Scientist: The binder covers a largely helical, hydrophobic surface and the neighbouring loops on an IS3 family transposase from Cytobacillus oceanisediminis.

The target sequence is MSKKAVSKSGKGGGNIPRRIKYELVDELRGTYPVSWLLEIAYIKPASYYKWKKTNVKRKEKAKDEQVIREHIWGIHFMHPEFGRPRITDELNENGYLINHKKVYRLMTEMDIQSV

The starting minibinder is PSSEEMRDMALEVVSEMVDRAKRRHPDLGEEFAQELDALEPFAKRLIVRLEREGFVEKFADVLEMAAEKLKKIIEKFKKKKAAAAQ

The predicted pose of the binder on its target:
Amino acid sequence: MSKKAVSKSGKGGGNIPRRIKYELVDELRGTYPVSWLLEIAYIKPASYYKWKKTNVKRKEKAKDEQVIREHIWGIHFMHPEFGRPRITDELNENGYLINHKKVYRLMTEMDIQSV
Amino acid sequence: PSSEEMRDMALEVVSEMVDRAKRRHPDLGEEFAQELDALEPFAKRLIVRLEREGFVEKFADVLEMAAEKLKKIIEKFKKKKAAAAQ
């Protein structure tokens, strides 16, 4: 039997996904002291700030992608005949620095294909 | 019982846990109450989030974590009160 099974005897809420704990600390820190929240969650500050740094980068990337997705959808809606290369060209002409591989990935995720 | 019913029961346990601590220790002061005011919403939102993500089996872990932390907060402020009386 592993030490993980023994530590699951309820100490510090080890069975609770840390991502959820981090998200709640981040959500509630505007109202309550971060130090209290981290103590409640049994999270070391270094662990939280490492997660937060990575999470900020992920959210910034997702916001950029959301804008690009909206543009791809708009181009497809107005020009259903435009394929992946043409849509990539249109995005670049509108100031987005994006390569065709990323555009193809996004279109696949959005279930978009030319008519 | 449904995950929603188990959620509601767990939320009530958190409320009762905090209310009982406040009733049993009225002499520990406002800072004590403020720390309980942080504990309660954290535990409750954790339960709601776990239910939404399908982790209903982890409600007991949240209740245990909350009870353990509550006990530590009570001990902390009993020590502060005893020290202030010296």

How do they meet?

Colleague: The binder's second helix lies across target I20, L24, L28, Y32, W36 and I40, with charged partners along the edge. Its third helix meets the loop from target G10 to P17 and the region around Y42. These structures, and every gain, loss or tie we discuss, are computed rather than measured.

Scientist: I need a binder at least as good as the start. Does F42→I + K72→M clear that bar?

Colleague: No, it is predicted to fall short. Binder F42 rests against target L24, L28, I40 and A41, while binder K72 only grazes target Y42. The variant has no reliable placement. Isoleucine, branched near the backbone, may fit that hydrophobic patch poorly, though either mutation could be responsible.

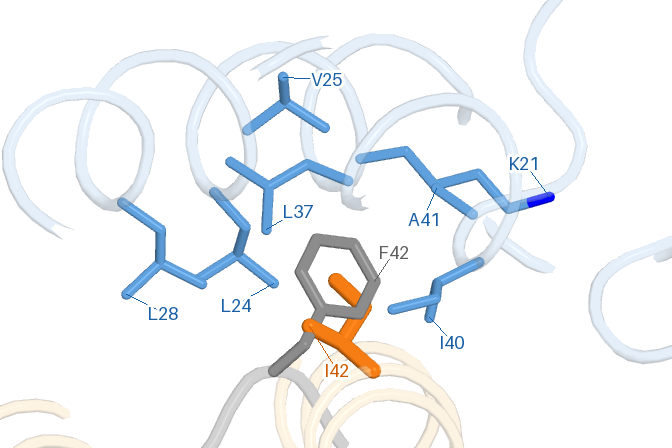
F42→I near target L24, L28 and I40, with the old side chain gray, the new one orange and target residues blue. Dashes in these pictures mark polar contacts in a single prediction; the text goes by what most predictions agree on, which may be fewer bonds.

Scientist: Would L39→H + F42→V disrupt binding?

Colleague: Yes, the model expects disruption. Binder L39 and F42 both touch target I40, and the variant's position is uncertain. A polar histidine and a small valine probably cover this greasy surface less well.

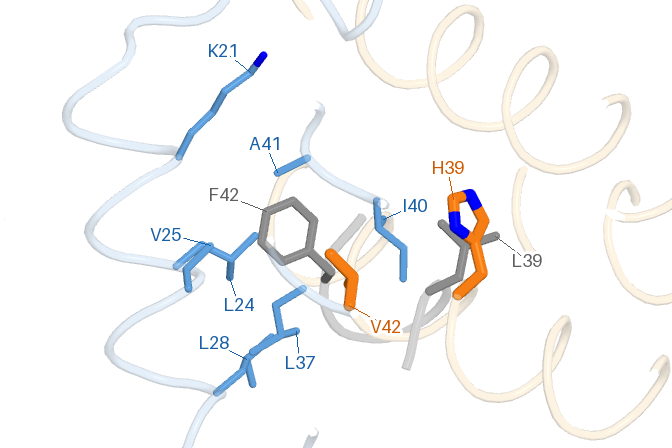
L39→H + F42→V near target L24, L28 and I40.

Scientist: Suppose I say F42→Q + L46→Y would impair recognition. True?

Colleague: True, according to the prediction. Binder L46 sits on target I16 and L24, extending the patch under F42. No dependable complex emerges, perhaps because both replacements bring polar groups onto side chains that cannot hydrogen-bond with them.

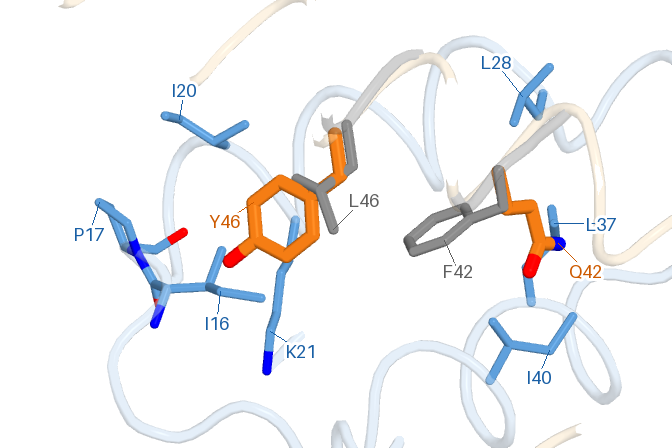
F42→Q + L46→Y laid onto the earlier design's pose, near target I16, I20, L28 and I40.

Scientist: Is binding enhanced by F42→Y + L46→F?

Colleague: No, predicted binding is diminished. The new contacts cannot be trusted, but an added hydroxyl and a bulkier ring might crowd the area around target L24, which both original residues touch.

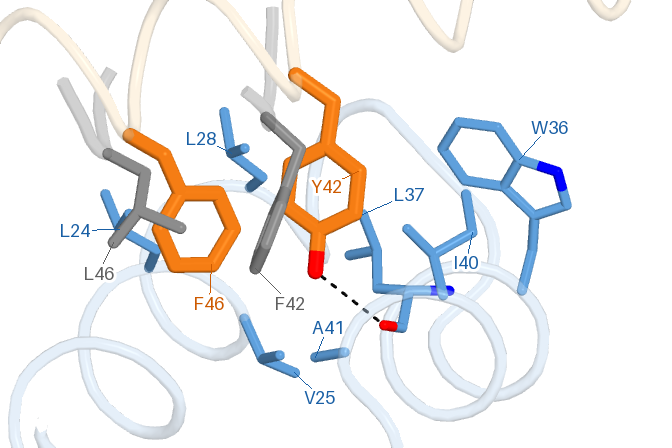
F42→Y + L46→F near target L24, L28, L37 and I40.

Scientist: If L46→F + R49→A were the only differences from the start, would binding remain the same?

Colleague: No, it is expected to decrease. Binder R49 lies along target I20 and forms salt bridges with E23 and E27. Alanine offers neither the reach nor the charge, although the ring at binder 46 could also contribute. The model finds no convincing arrangement.

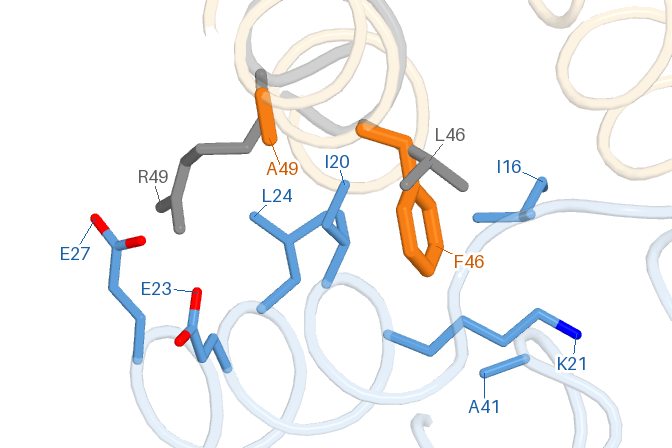
L46→F + R49→A near target I16, I20, E23 and E27.

Scientist: Does D37→E + V62→I strengthen binding?

Colleague: No, computed binding gets weaker. Binder D37 makes a backbone hydrogen bond to target Y32, and binder V62 touches target I16. Each mutation adds just one carbon, yet the docking is unreliable. The contacts don't explain why.

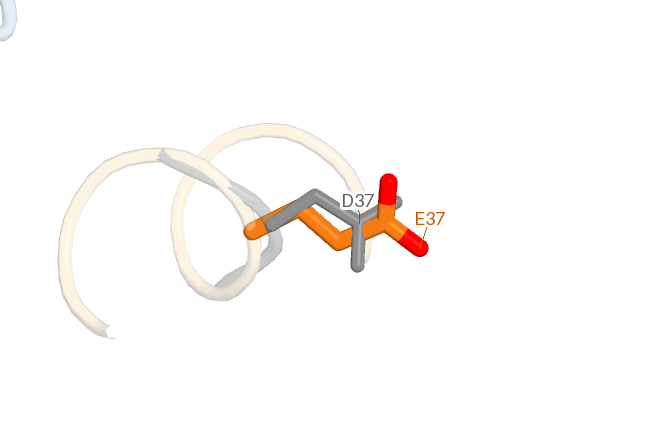
D37→E, with no target residue close enough to be drawn.

Scientist: Does R45→E + E68→D at least match the start?

Colleague: Yes, it is predicted to surpass it, and becomes the current lead. Binder E68 only brushes the target, whereas the shorter D68 rests on target K11 and hydrogen-bonds to Y42. Binder 45 gives up its salt bridge with target E27 and shifts from L28 to L24. Binder R49 also gains target L24 but loses its bridge to E23. The new packing may outweigh the lost charge pairs, but neither mutation can be credited alone.

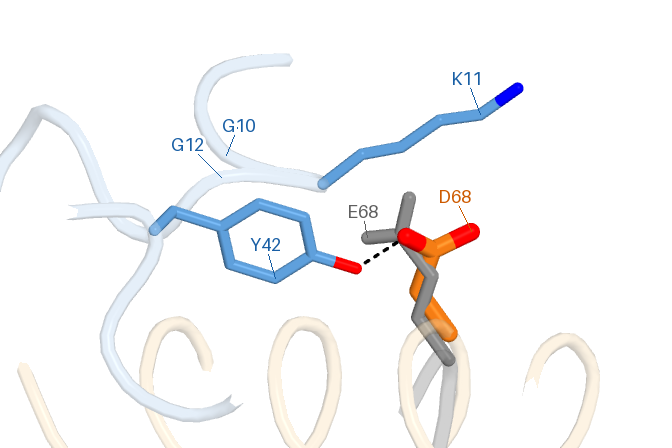
E68→D beside target G10, K11, G12 and Y42.

Scientist: Would L46→I + M65→F disrupt binding?

Colleague: Yes, it is modelled as disruptive, with no trustworthy placement. Binder M65 fits against target G12, G13, I16 and Y42. A rigid ring may follow that loop less well than flexible methionine, and isoleucine reshapes the contact with target I16 and L24.

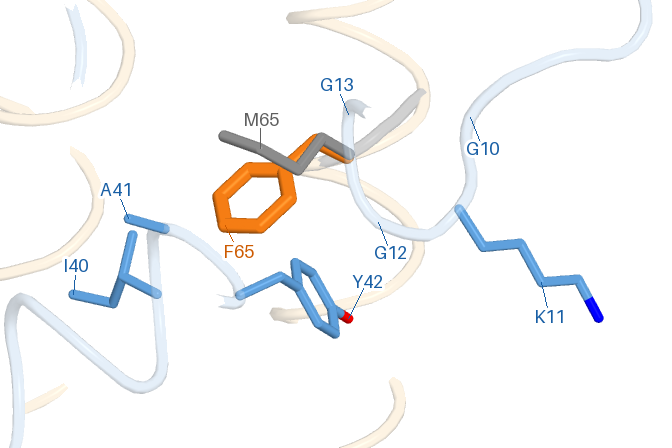
M65→F laid onto the earlier design's pose, near target G12, G13 and Y42.

Scientist: Is it true that K69→Q + A82→E would impair recognition?

Colleague: Not true; predicted recognition improves, and both mutations enter the current lead. Like the lysine, binder Q69 hydrogen-bonds to the backbone of target E39 and touches I40 and Y42, but its amide adds a hydrogen bond to Y42. Binder 82 has no lasting target contact either way. That extra bond is a plausible cause, though it isn't isolated.

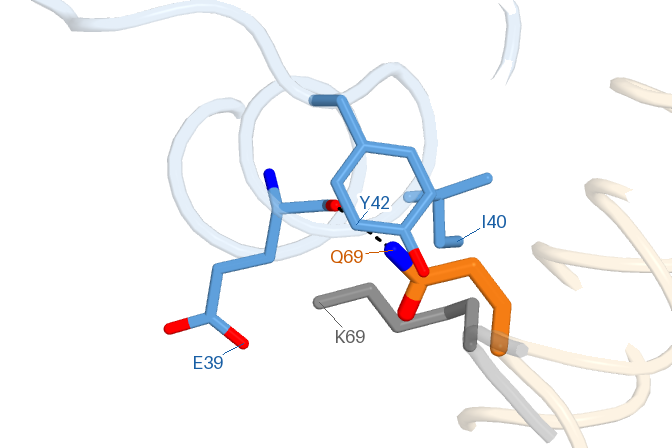
K69→Q beside target E39, I40 and Y42.

Scientist: Is binding enhanced by E53→Q?

Colleague: No, it is greatly diminished in the prediction. Binder E53 forms a salt bridge with target R19 and leans on I20. Glutamine keeps the size but removes the charge, and the binder's placement becomes doubtful. This particular design may depend on that bridge.

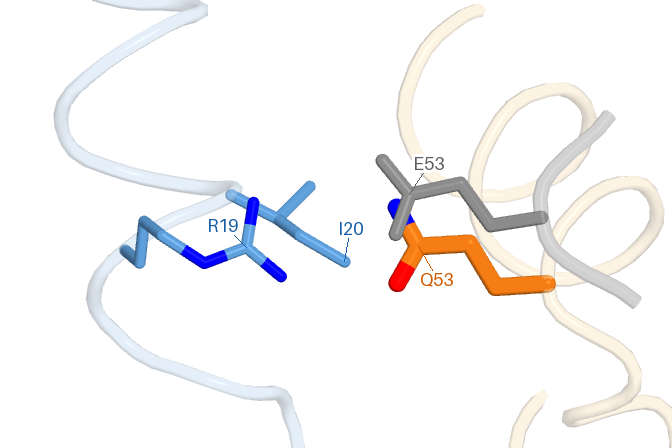
E53→Q beside target R19 and I20.

Scientist: If E35→Q were the only difference from the current lead, would binding remain the same?

Colleague: No, it is predicted to increase, so Q35 is carried forward. Binder E35 touches target W36 but sits near the equally negative target E39. Glutamine preserves the tryptophan contact, and the gain probably comes from relieving the repulsion.

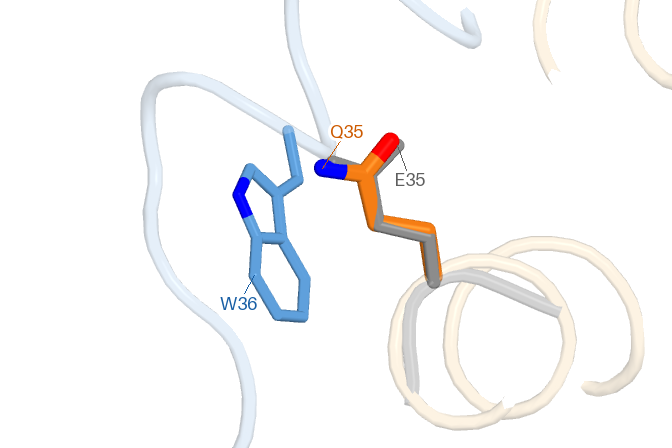
E35→Q beside target W36.

Scientist: Does L46→I + L50→A strengthen binding?

Colleague: No, modelled binding gets much weaker. Binder I46 still touches target I16 and L24, while A50 loses leucine's faint contact with target P17 and I20. Binder F42, E53 and F55 also lose their packing against target V25, I20 and P17, respectively. This suggests a wider loosening, which a regained bridge from binder R49 to target E23 doesn't offset.

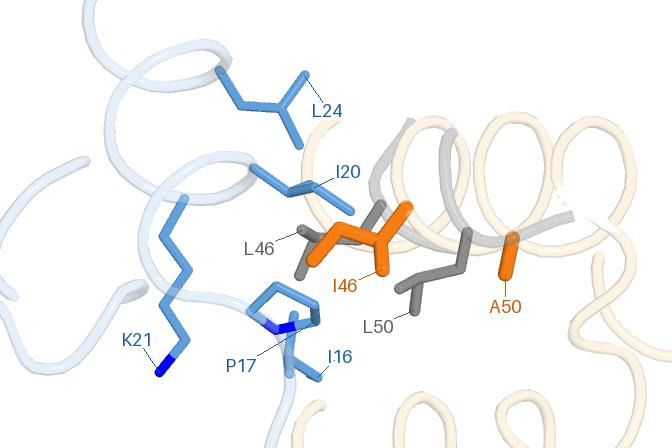
L46→I + L50→A near target I16, P17, I20 and L24.

Scientist: I need something at least as good as the current lead. Does Q35→R + F42→L qualify?

Colleague: Yes, it roughly matches it in the prediction, but the current lead stays. Binder R35 keeps target W36 and pairs with E39, while binder K76 loses its own bridge to that residue. Binder L42 lets go of target L24 and V25, keeps L28, I40 and A41, and gains L37. An aromatic ring seems dispensable here, at least alongside R35.

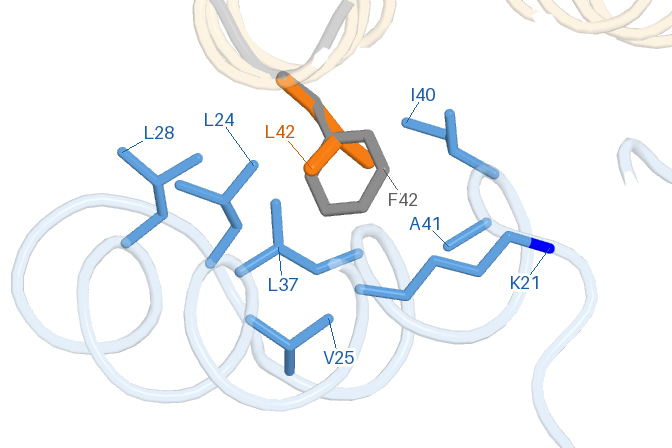
F42→L near target L24, L28, L37 and I40.

Scientist: Would L39→E + L46→F disrupt binding?

Colleague: Yes, severe disruption is predicted. Binder F46 adds target I20 and K21 to leucine's contacts, yet binder F42, E53 and F55 again lose packing. The ring may displace its neighbours. Binder E39 also sets a charge against hydrophobic target I40, which is likely costly.

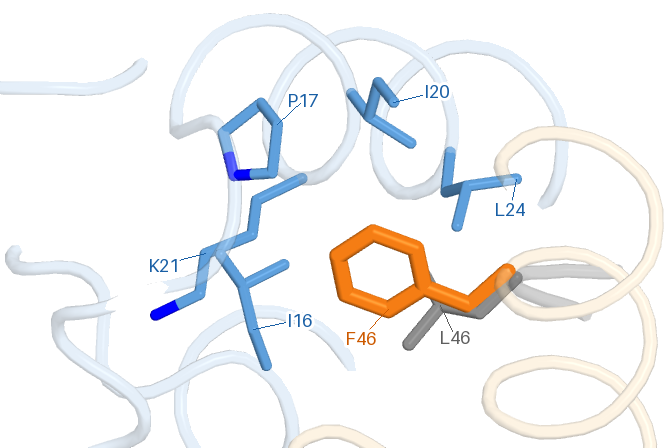
L46→F near target I16, I20, K21 and L24.

Scientist: My claim is that R49→N + Q69→Y would impair recognition. True?

Colleague: True, and the computed loss is large. Binder R49 touches target I20 and bridges to E27, which a short, neutral asparagine is ill suited to do. Tyrosine replaces the binder amide that bonds with target E39 and Y42. With no credible complex, I can't divide the blame.

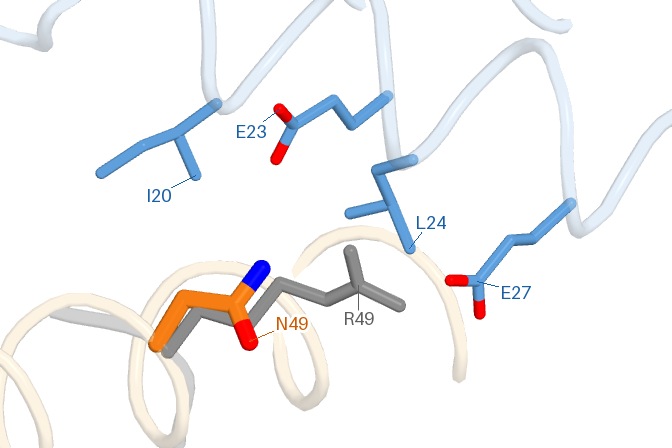
R49→N laid onto the earlier design's pose, near target I20, E23, L24 and E27.

Scientist: Is binding enhanced by P41→L + E53→Q?

Colleague: Yes, it is predicted to be enhanced, making this the current lead. Binder P41 touches only target Y32, while leucine reaches L28 too and may steady the helix. Binder E31 gains target W36, and binder D37 trades its hydrogen bond to target Y32 for packing. Binder Q53 loses the bridge to target R19 and only skims it. Since E53→Q alone fared so poorly, leucine is the likelier benefit, although the design has also acquired Q35 since then.

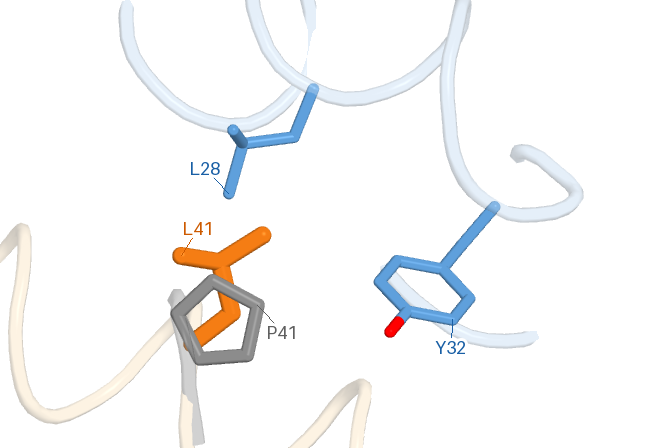
P41→L beside target L28 and Y32.

Scientist: With only A38→K + F42→D changed, would binding remain the same?

Colleague: No, it is expected to drop sharply, and no reliable pose remains. Binder A38 sits against target Y32, where lysine may be too long. Aspartate at binder 42 would presumably bury a charge among target L24, V25, L28, I40 and A41.

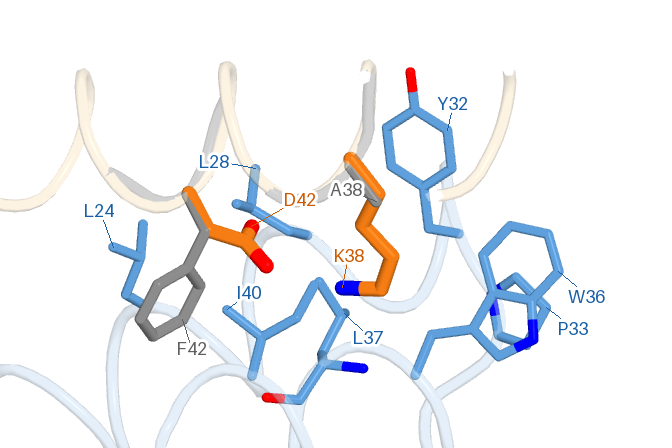
A38→K + F42→D near target L28, Y32, W36 and I40.

Scientist: Does D68→E strengthen binding?

Colleague: No, predicted binding stays about the same, and D68 is kept. By now, binder D68 only grazes target G10, K11 and Y42, and glutamate grazes just Y42. So light a contact may leave little to choose between them.

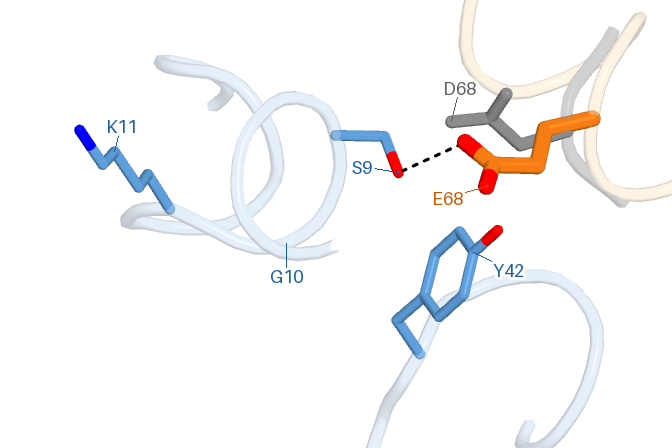
D68→E near target G10, K11 and Y42.

Scientist: Which design comes out best overall?

Colleague: The one carrying E35→Q + P41→L + R45→E + E53→Q + E68→D + K69→Q + A82→E. It is predicted to bind far better than the start, with a confidently modelled interface.

Its sequence is PSSEEMRDMALEVVSEMVDRAKRRHPDLGEEFAQQLDALELFAKELIVRLERQGFVEKFADVLEMAADQLKKIIEKFKKKKEAAAQ

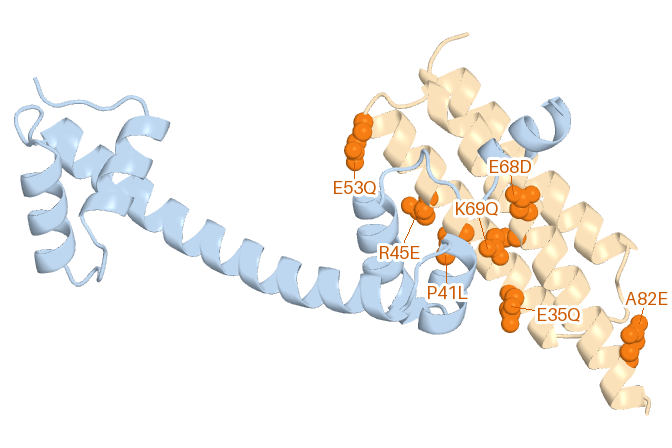
The whole final complex, with the target pale blue, the binder pale orange and side chains that differ from the start as orange spheres.

Scientist: What does this target want from a binder?

Colleague: The predictions favor a hydrophobic core of binder L39, L41, F42 and L46 over target I16, L24, L28, Y32 and I40. Binder 42 suits phenylalanine or possibly leucine, and every replacement tried for L46 comes in a losing pair.

Around that core, they favor a long, positive R49 reaching target E27, an uncharged Q35 on target W36, and a Q69 amide bonding to target Y42 and the E39 backbone. Binder M65 is best left flexible, 68 accepts either acid, and 53 can lose its charge only in some settings.

They argue against polar or charged side chains in the core, branching near the backbone at binder 42 or 46, rings at 46, and an acid facing target E39. Most of these lessons come from paired mutations, so the preferences at individual positions remain inferences.